Student: The target is Cmr5, a CRISPR type III-B/RAMP module-associated protein from a Clostridiales bacterium: MTAGEAGTKKRRLTRTQRRAETAWSKVLAVRDRGRRGEPADYKVLAKRFPALLHGSGLCQAVAFVQKKAQDKAVFRTYLEDLAAVMGLDDRAALEEKSRRAPLGSYLRLSREALEAATWLCRYSEALLPDDSAGSGGGDGP

The starting design is a 69-residue minibinder: NEEVEELEEELEEAFEEFVEEVEGGEIYREEFEEELRILVEMFASGRLTRDEVRKMAKSILEYYRSLLN

Here is the predicted structure of the unmutated complex.
Amino acid sequence: MTAGEAGTKKRRLTRTQRRAETAWSKVLAVRDRGRRGEPADYKVLAKRFPALLHGSGLCQAVAFVQKKAQDKAVFRTYLEDLAAVMGLDDRAALEEKSRRAPLGSYLRLSREALEAATWLCRYSEALLPDDSAGSGGGDGP
Amino acid sequence: NEEVEELEEELEEAFEEFVEEVEGGEIYREEFEEELRILVEMFASGRLTRDEVRKMAKSILEYYRSLLN
Repeated sequence: MTAGEAGTKKRRLTRTQRRAETAWSKVLAVRDRGRRGEPADYKVLAKRFPALLHGSGLCQAVAFVQKKAQDKAVFRTYLEDLAAVMGLDDRAALEEKSRRAPLGSYLRLSREALEAATWLCRYSEALLPDDSAGSGGGDGP
Repeated sequence: NEEVEELEEELEEAFEEFVEEVEGGEIYREEFEEELRILVEMFASGRLTRDEVRKMAKSILEYYRSLLN
């Protein structure tokens, strides 16, 4: 009854369930608490990030978002959310590991990042508005 | 309830169409069933609407397709 008691029943949260629930919570927070334009910006990034991982790898994909995050906090929020869905402590842990992990850990980390990014993408597509007009950049709604 | 069962059946049918359309798609049956269970629970609890679940299921199946191409 001691070690391993968690997760033994049928209704235990799987890794997939935990990721799905965490991603939902994070995207919902962006929708509900995001400043004008932020939900749409987040959605664009969330839809793009899986392709960045496939095309450029984890280190480059994270660096791309870090560069974008210099101007907009919502892109920092994306990296924090990605780290949280991956089960990492915070954005800094994700950033450090993406640069420094040994090859085997890096490949596992990259697969974990892709799975997390895919859930964030799914929820972003379902819950966040499309911003064809750039809701924060135009004349108004 | 009946709305939940109808949505669940709809998503199962979507997976069967995916398997018929995409060679090798059957390997994702167990994974889809787990993800379907999550979506249905979120619908039943009011965290997602029916349309949101449909979009997510479509996104899930499109993702599986991309892995097989």

How does it sit?

Tutor: On binder helix 2, Glu35 forms a salt bridge with target Arg122, Ile38 lies against target Thr16 and Gln17, and Met42 against target Trp24 and Tyr123. In the following loop, Arg47 pairs with target Glu21. Helix 3 runs along the target from Thr118 to Leu127. All structures and outcomes here come from computation, with no assay behind them.

Student: Glu35→Phe/Glu41→Arg in the binder: good idea or bad idea?

Tutor: Bad idea; predicted binding drops. Phenylalanine cannot keep the salt bridge to target Arg122, while Glu41 only grazed target Gln17. The candidate has no reliable pose, and neither mutation can be blamed alone.

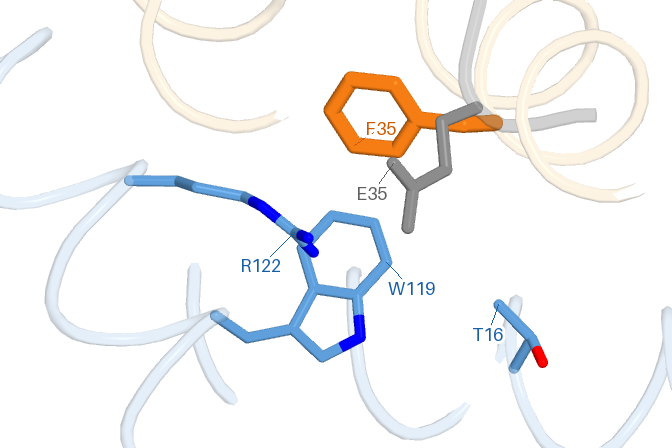
Glu35→Phe near target Thr16, Trp119 and Arg122, with the old side chain gray, the new one orange and target residues blue. Only one of the repeated predictions is pictured each time, with dashes for its possible hydrogen bonds; the discussion ignores those that don't recur across predictions.

Student: Is Arg47→Gly a gain or a loss?

Tutor: A predicted loss. Arg47 pairs with target Glu21, rests on target Trp24 and makes a backbone hydrogen bond with it. Losing the side chain probably loosens that anchor, though the new placement is uncertain.

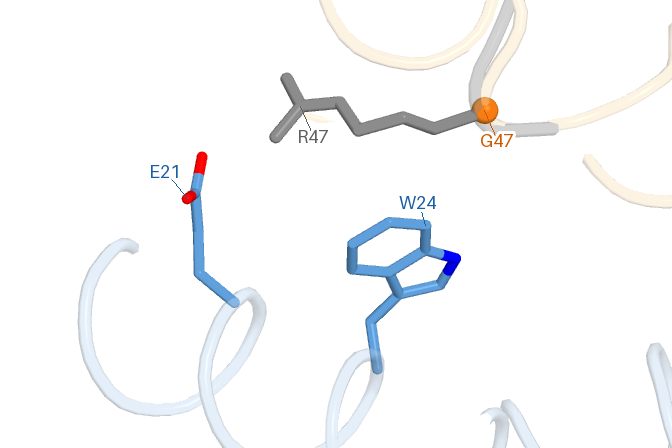
Arg47→Gly laid onto the earlier pose, with target Glu21 and Trp24.

Student: Does Tyr63→Phe sacrifice binding strength?

Tutor: Yes, predicted strength falls. Tyr63 sits against target Thr118. Only its hydroxyl is removed, and without a dependable new pose, the contacts don't explain the loss.

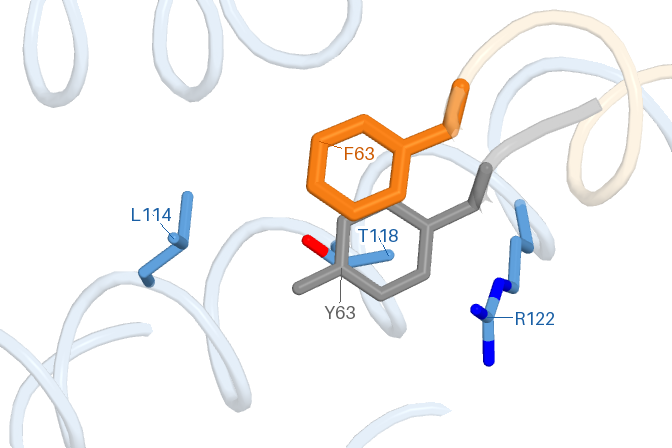
Tyr63→Phe beside target Leu114, Thr118 and Arg122.

Student: Would Leu48→Ile leave binding unaffected?

Tutor: No, binding is expected to drop. This loop leucine leans on target Tyr123. Branching nearer the backbone may fit poorly there, but no trustworthy pose emerges to show it.

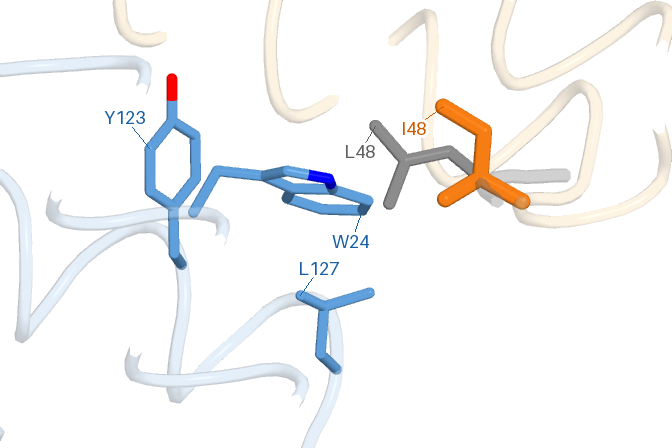
Leu48→Ile with target Trp24, Tyr123 and Leu127.

Student: Is Tyr63→Gln a good idea or a bad one?

Tutor: A good one; predicted affinity rises. Glutamine still touches target Thr118 and adds a hydrogen bond to target Arg122, which may outweigh binder Glu52 leaving target Ala126. This becomes the running best.

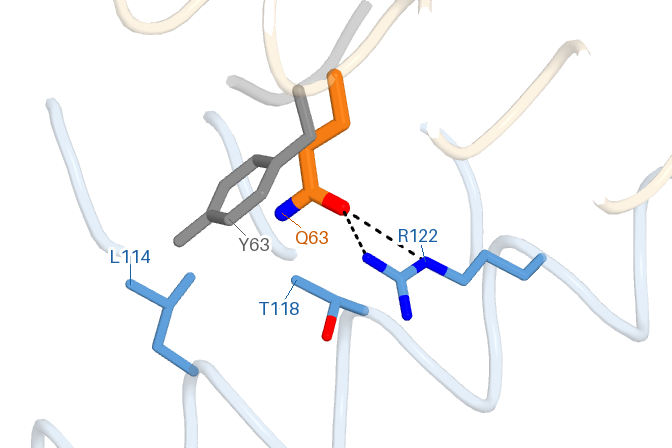
Tyr63→Gln beside target Leu114, Thr118 and Arg122.

Student: On that background, is Met42→Phe a gain or a loss?

Tutor: A loss, as modelled. The ring keeps target Trp24 but trades target Tyr123 for Ala20 and Glu21. Binder Ile38 also leaves target Gln17, and binder Ser59 leaves target Arg122, suggesting that the rigid ring disturbs the wider fit.

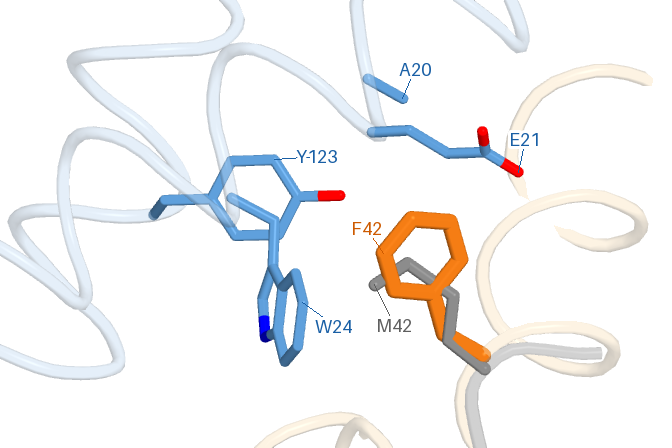
Met42→Phe among target Ala20, Glu21, Trp24 and Tyr123.

Student: Does Ala57→Thr/Ser59→Gln cost binding strength?

Tutor: Yes, computed binding weakens. On helix 3, Ala57 has no lasting target contact, while Ser59 touches target Arg122 and hydrogen-bonds to target Glu125. The candidate cannot be placed reliably, and either mutation could be responsible.

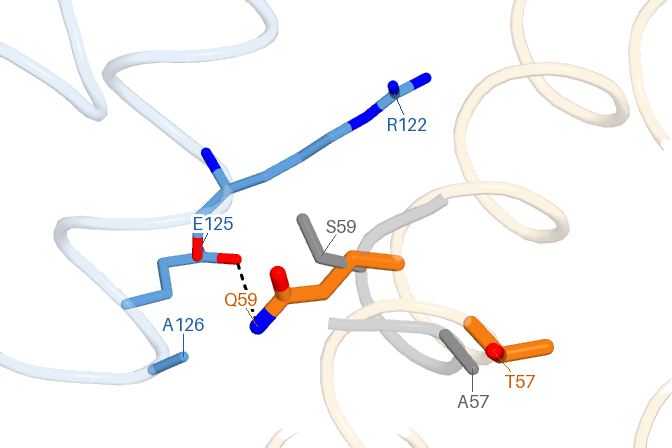
Ala57→Thr/Ser59→Gln with target Arg122, Glu125 and Ala126.

Student: Is binding unaffected by Arg47→Val?

Tutor: No, predicted binding drops sharply. The pose is uncertain, but short, neutral valine cannot replace the salt bridge to target Glu21 and probably covers less of target Trp24.

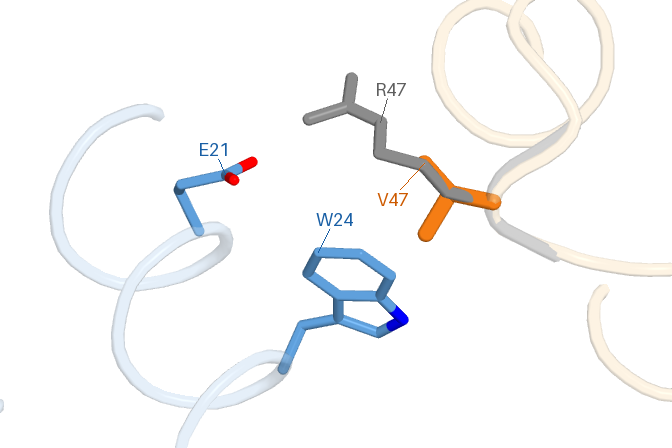
Arg47→Val laid onto the earlier pose, with target Glu21 and Trp24.

Student: Glu35→Asp: good idea or bad?

Tutor: Very good; predicted affinity rises greatly. Both acids lie against target Trp119 and pair with target Arg122, and binder Met42 loses target Tyr123, so the contacts don't explain the gain. Perhaps the shorter side chain gives up less freedom to form its salt bridge. Asp35 joins Gln63 in the running best.

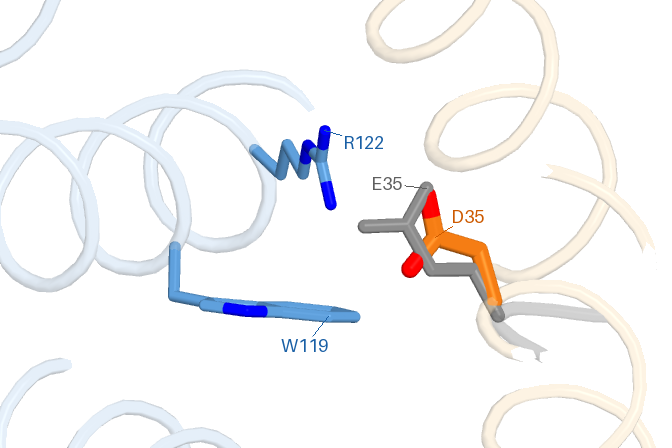
Glu35→Asp beside target Trp119 and Arg122.

Student: Would you call Leu39→Val/Ile60→Met a gain or a loss?

Tutor: A predicted gain. Leu39 on helix 2 had no consistent target contact, but valine meets target Trp119. Met60 lies against target Arg122 as isoleucine did, and binder Met42 regains target Tyr123. Nonpolar packing plausibly improves, though neither mutation is tested alone. Both carry forward.

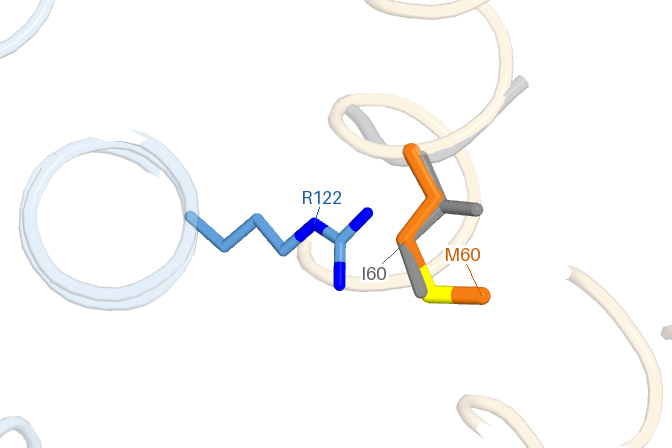
Ile60→Met beside target Arg122.

Student: Does Arg47→Gln/Leu48→Gly sacrifice strength?

Tutor: Yes, a great deal in the prediction. Gln47 touches and hydrogen-bonds to target Trp24, but the salt bridge to target Glu21 disappears. Gly48 gives up target Tyr123 and merely brushes Trp24. Binder Met56 also shifts from target Trp119 and Arg122 toward Trp24, so this loop may help position helix 3.

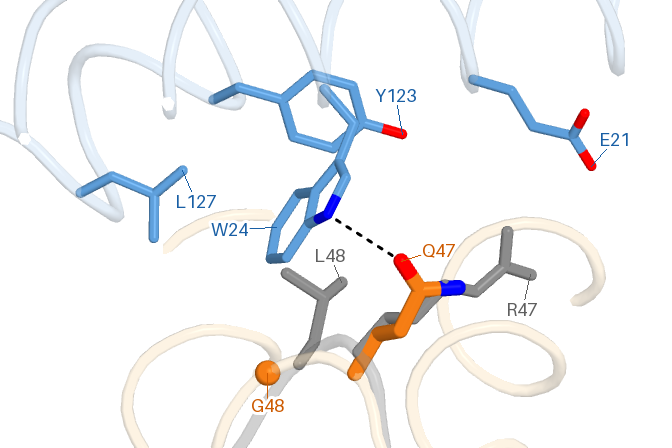
Arg47→Gln/Leu48→Gly with target Glu21, Trp24, Tyr123 and Leu127.

Student: Is it true that Asp35→Phe leaves binding unchanged?

Tutor: No, modelled binding falls steeply. The ring still touches target Trp119 but cannot form the salt bridge to target Arg122, and binder Met56, Ser59 and Gln63 lose contacts too. Packing apparently cannot substitute for negative charge here.

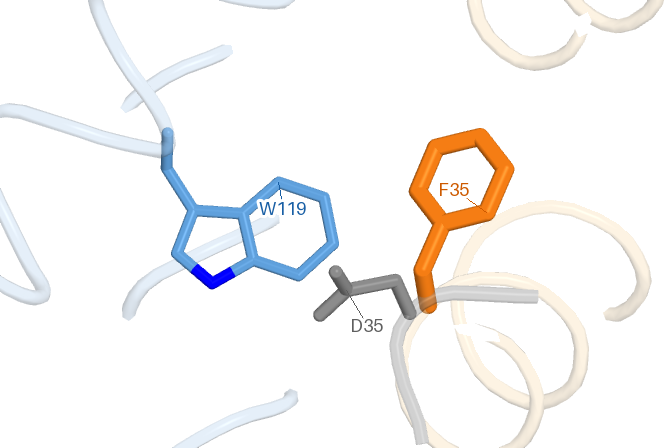
Asp35→Phe near target Trp119, with the old binder laid onto the new pose.

Student: Glu34→Val: good or bad for binding?

Tutor: Neither, really; predicted binding holds steady. Glu34 on helix 2 touches target Leu13, while valine finds no regular partner, so that contact seems dispensable. The running best keeps Glu34.

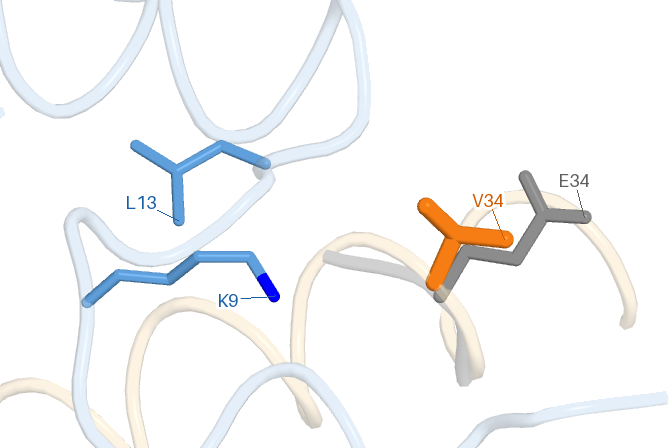
Glu34→Val with target Lys9 and Leu13.

Student: Is Ser59→Gln/Leu67→Thr a gain or a loss?

Tutor: A computed loss. Gln59 lies against target Cys121, Arg122 and Glu125 but lacks serine's hydrogen bond to Glu125. Further along helix 3, the smaller Thr67 hardly reaches target His54, where leucine rested. Either change could contribute.

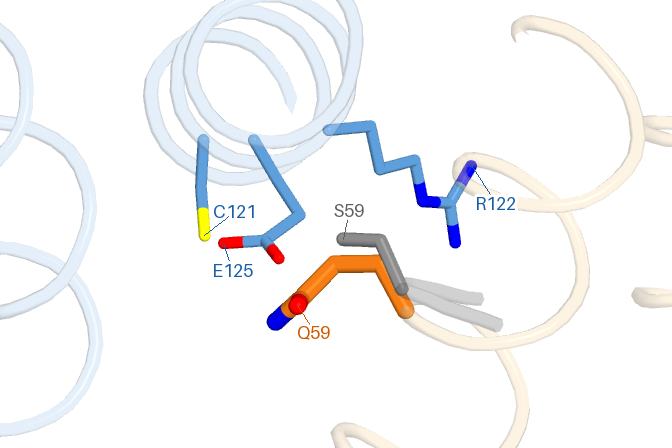
Ser59→Gln beside target Cys121, Arg122 and Glu125.

Student: Does Glu52→Arg give up binding strength?

Tutor: Yes, predicted strength falls heavily. This helix 3 position keeps target Leu127 and adds target Ala126, but now puts a positive charge near target Arg31. Repulsion probably outweighs the added packing.

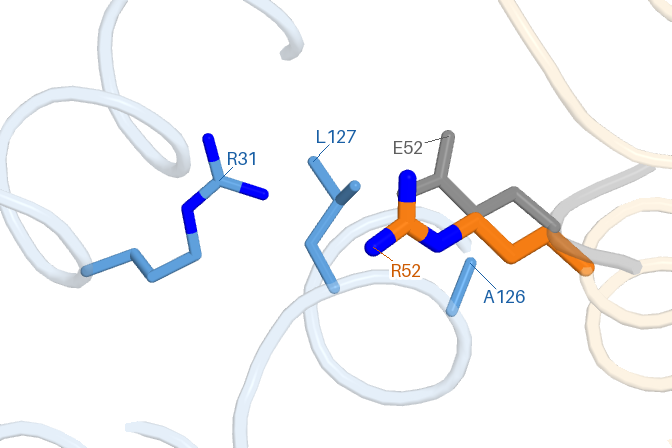
Glu52→Arg with target Arg31, Ala126 and Leu127.

Student: Would Ser59→Met leave binding unaffected?

Tutor: Yes, essentially, as modelled. Methionine loses the hydrogen bond to target Glu125, still touches it and target Arg122, and adds target Cys121. That looks like an even trade, and Ser59 stays.

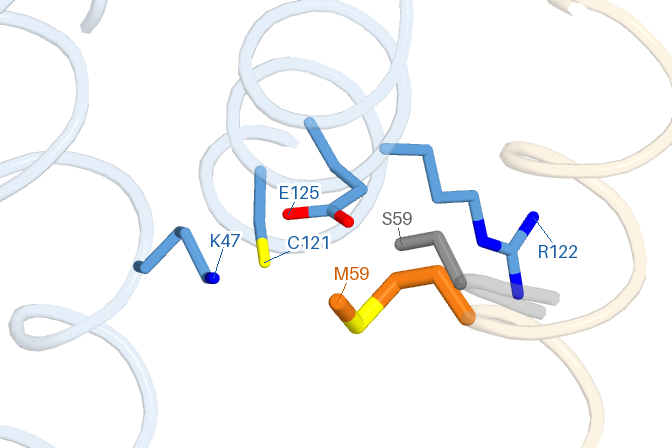
Ser59→Met with target Lys47, Cys121, Arg122 and Glu125.

Student: Gln63→His: good idea or bad idea?

Tutor: Bad idea; predicted binding drops sharply. In the running best, Gln63 hydrogen-bonds to target Arg122 and the backbone of target Thr118. Histidine only skims Thr118, perhaps because its ring cannot match glutamine's bonding geometry.

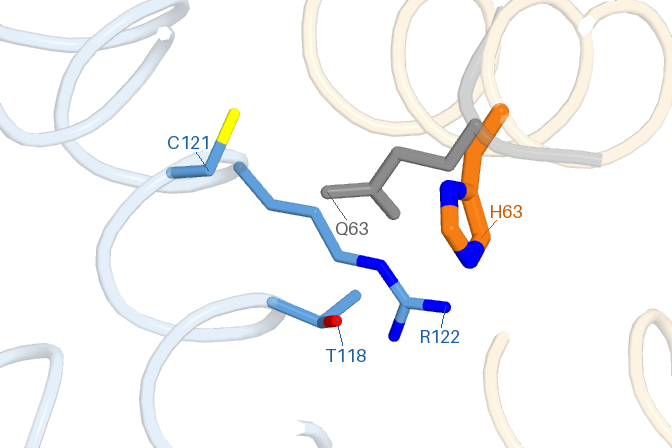
Gln63→His beside target Thr118, Cys121 and Arg122.

Student: Is Glu13→Arg/Gln63→Trp a gain or a loss?

Tutor: A predicted gain, and both mutations are kept. Trp63 exchanges glutamine's hydrogen bonds for broad packing across target Pro50, Ala51, His54, Leu114 and Thr118. Position 13 on binder helix 1 has no stable target contact before or after, so tryptophan is the likelier cause, though no candidate isolates it.

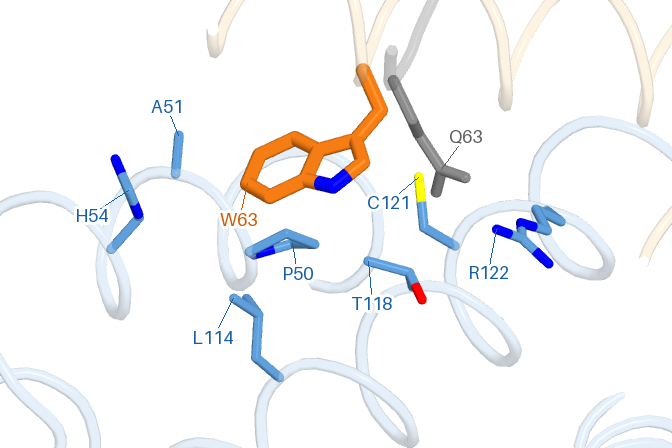
Gln63→Trp among target Pro50, Ala51, His54, Leu114 and Thr118.

Student: Which design is best overall?

Tutor: The one carrying Glu13→Arg/Glu35→Asp/Leu39→Val/Ile60→Met/Tyr63→Trp. It is predicted to bind far better than the start, with a confidently modelled interface: NEEVEELEEELERAFEEFVEEVEGGEIYREEFEEDLRIVVEMFASGRLTRDEVRKMAKSMLEWYRSLLN

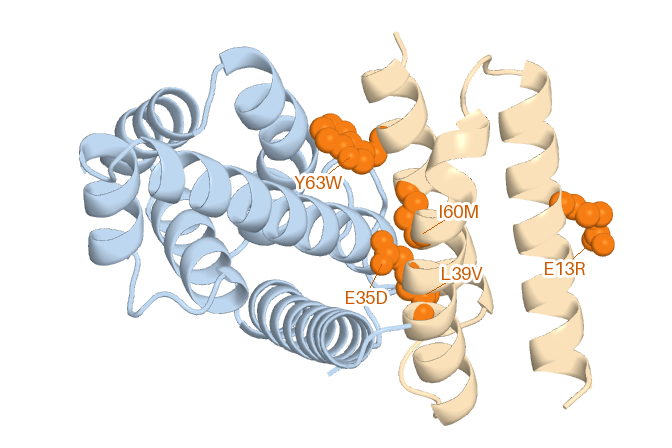
The final complex, with the target pale blue, the binder pale orange and side chains that differ from the start as orange spheres.

Student: What does this target want from a binder?

Tutor: The predictions favor matched charges: an acid at binder position 35, preferably aspartate, for target Arg122, and arginine at binder position 47 for target Glu21 and Trp24. They also favor nonpolar packing from binder Val39, Met42, Met56 and Met60 over target Trp24, Trp119, Arg122 and Tyr123, with Leu48 retained in the binder's loop. Binder position 63 does well with glutamine's hydrogen bonds or, in the best design, tryptophan's broad surface. Binder positions 34 and 59 tolerate some change.

The choices to avoid in the binder, by these predictions, are removing the charge at 35 or 47, phenylalanine at 42 or 63, histidine at 63, isoleucine at 48, and a positive charge at 52 beside target Arg31.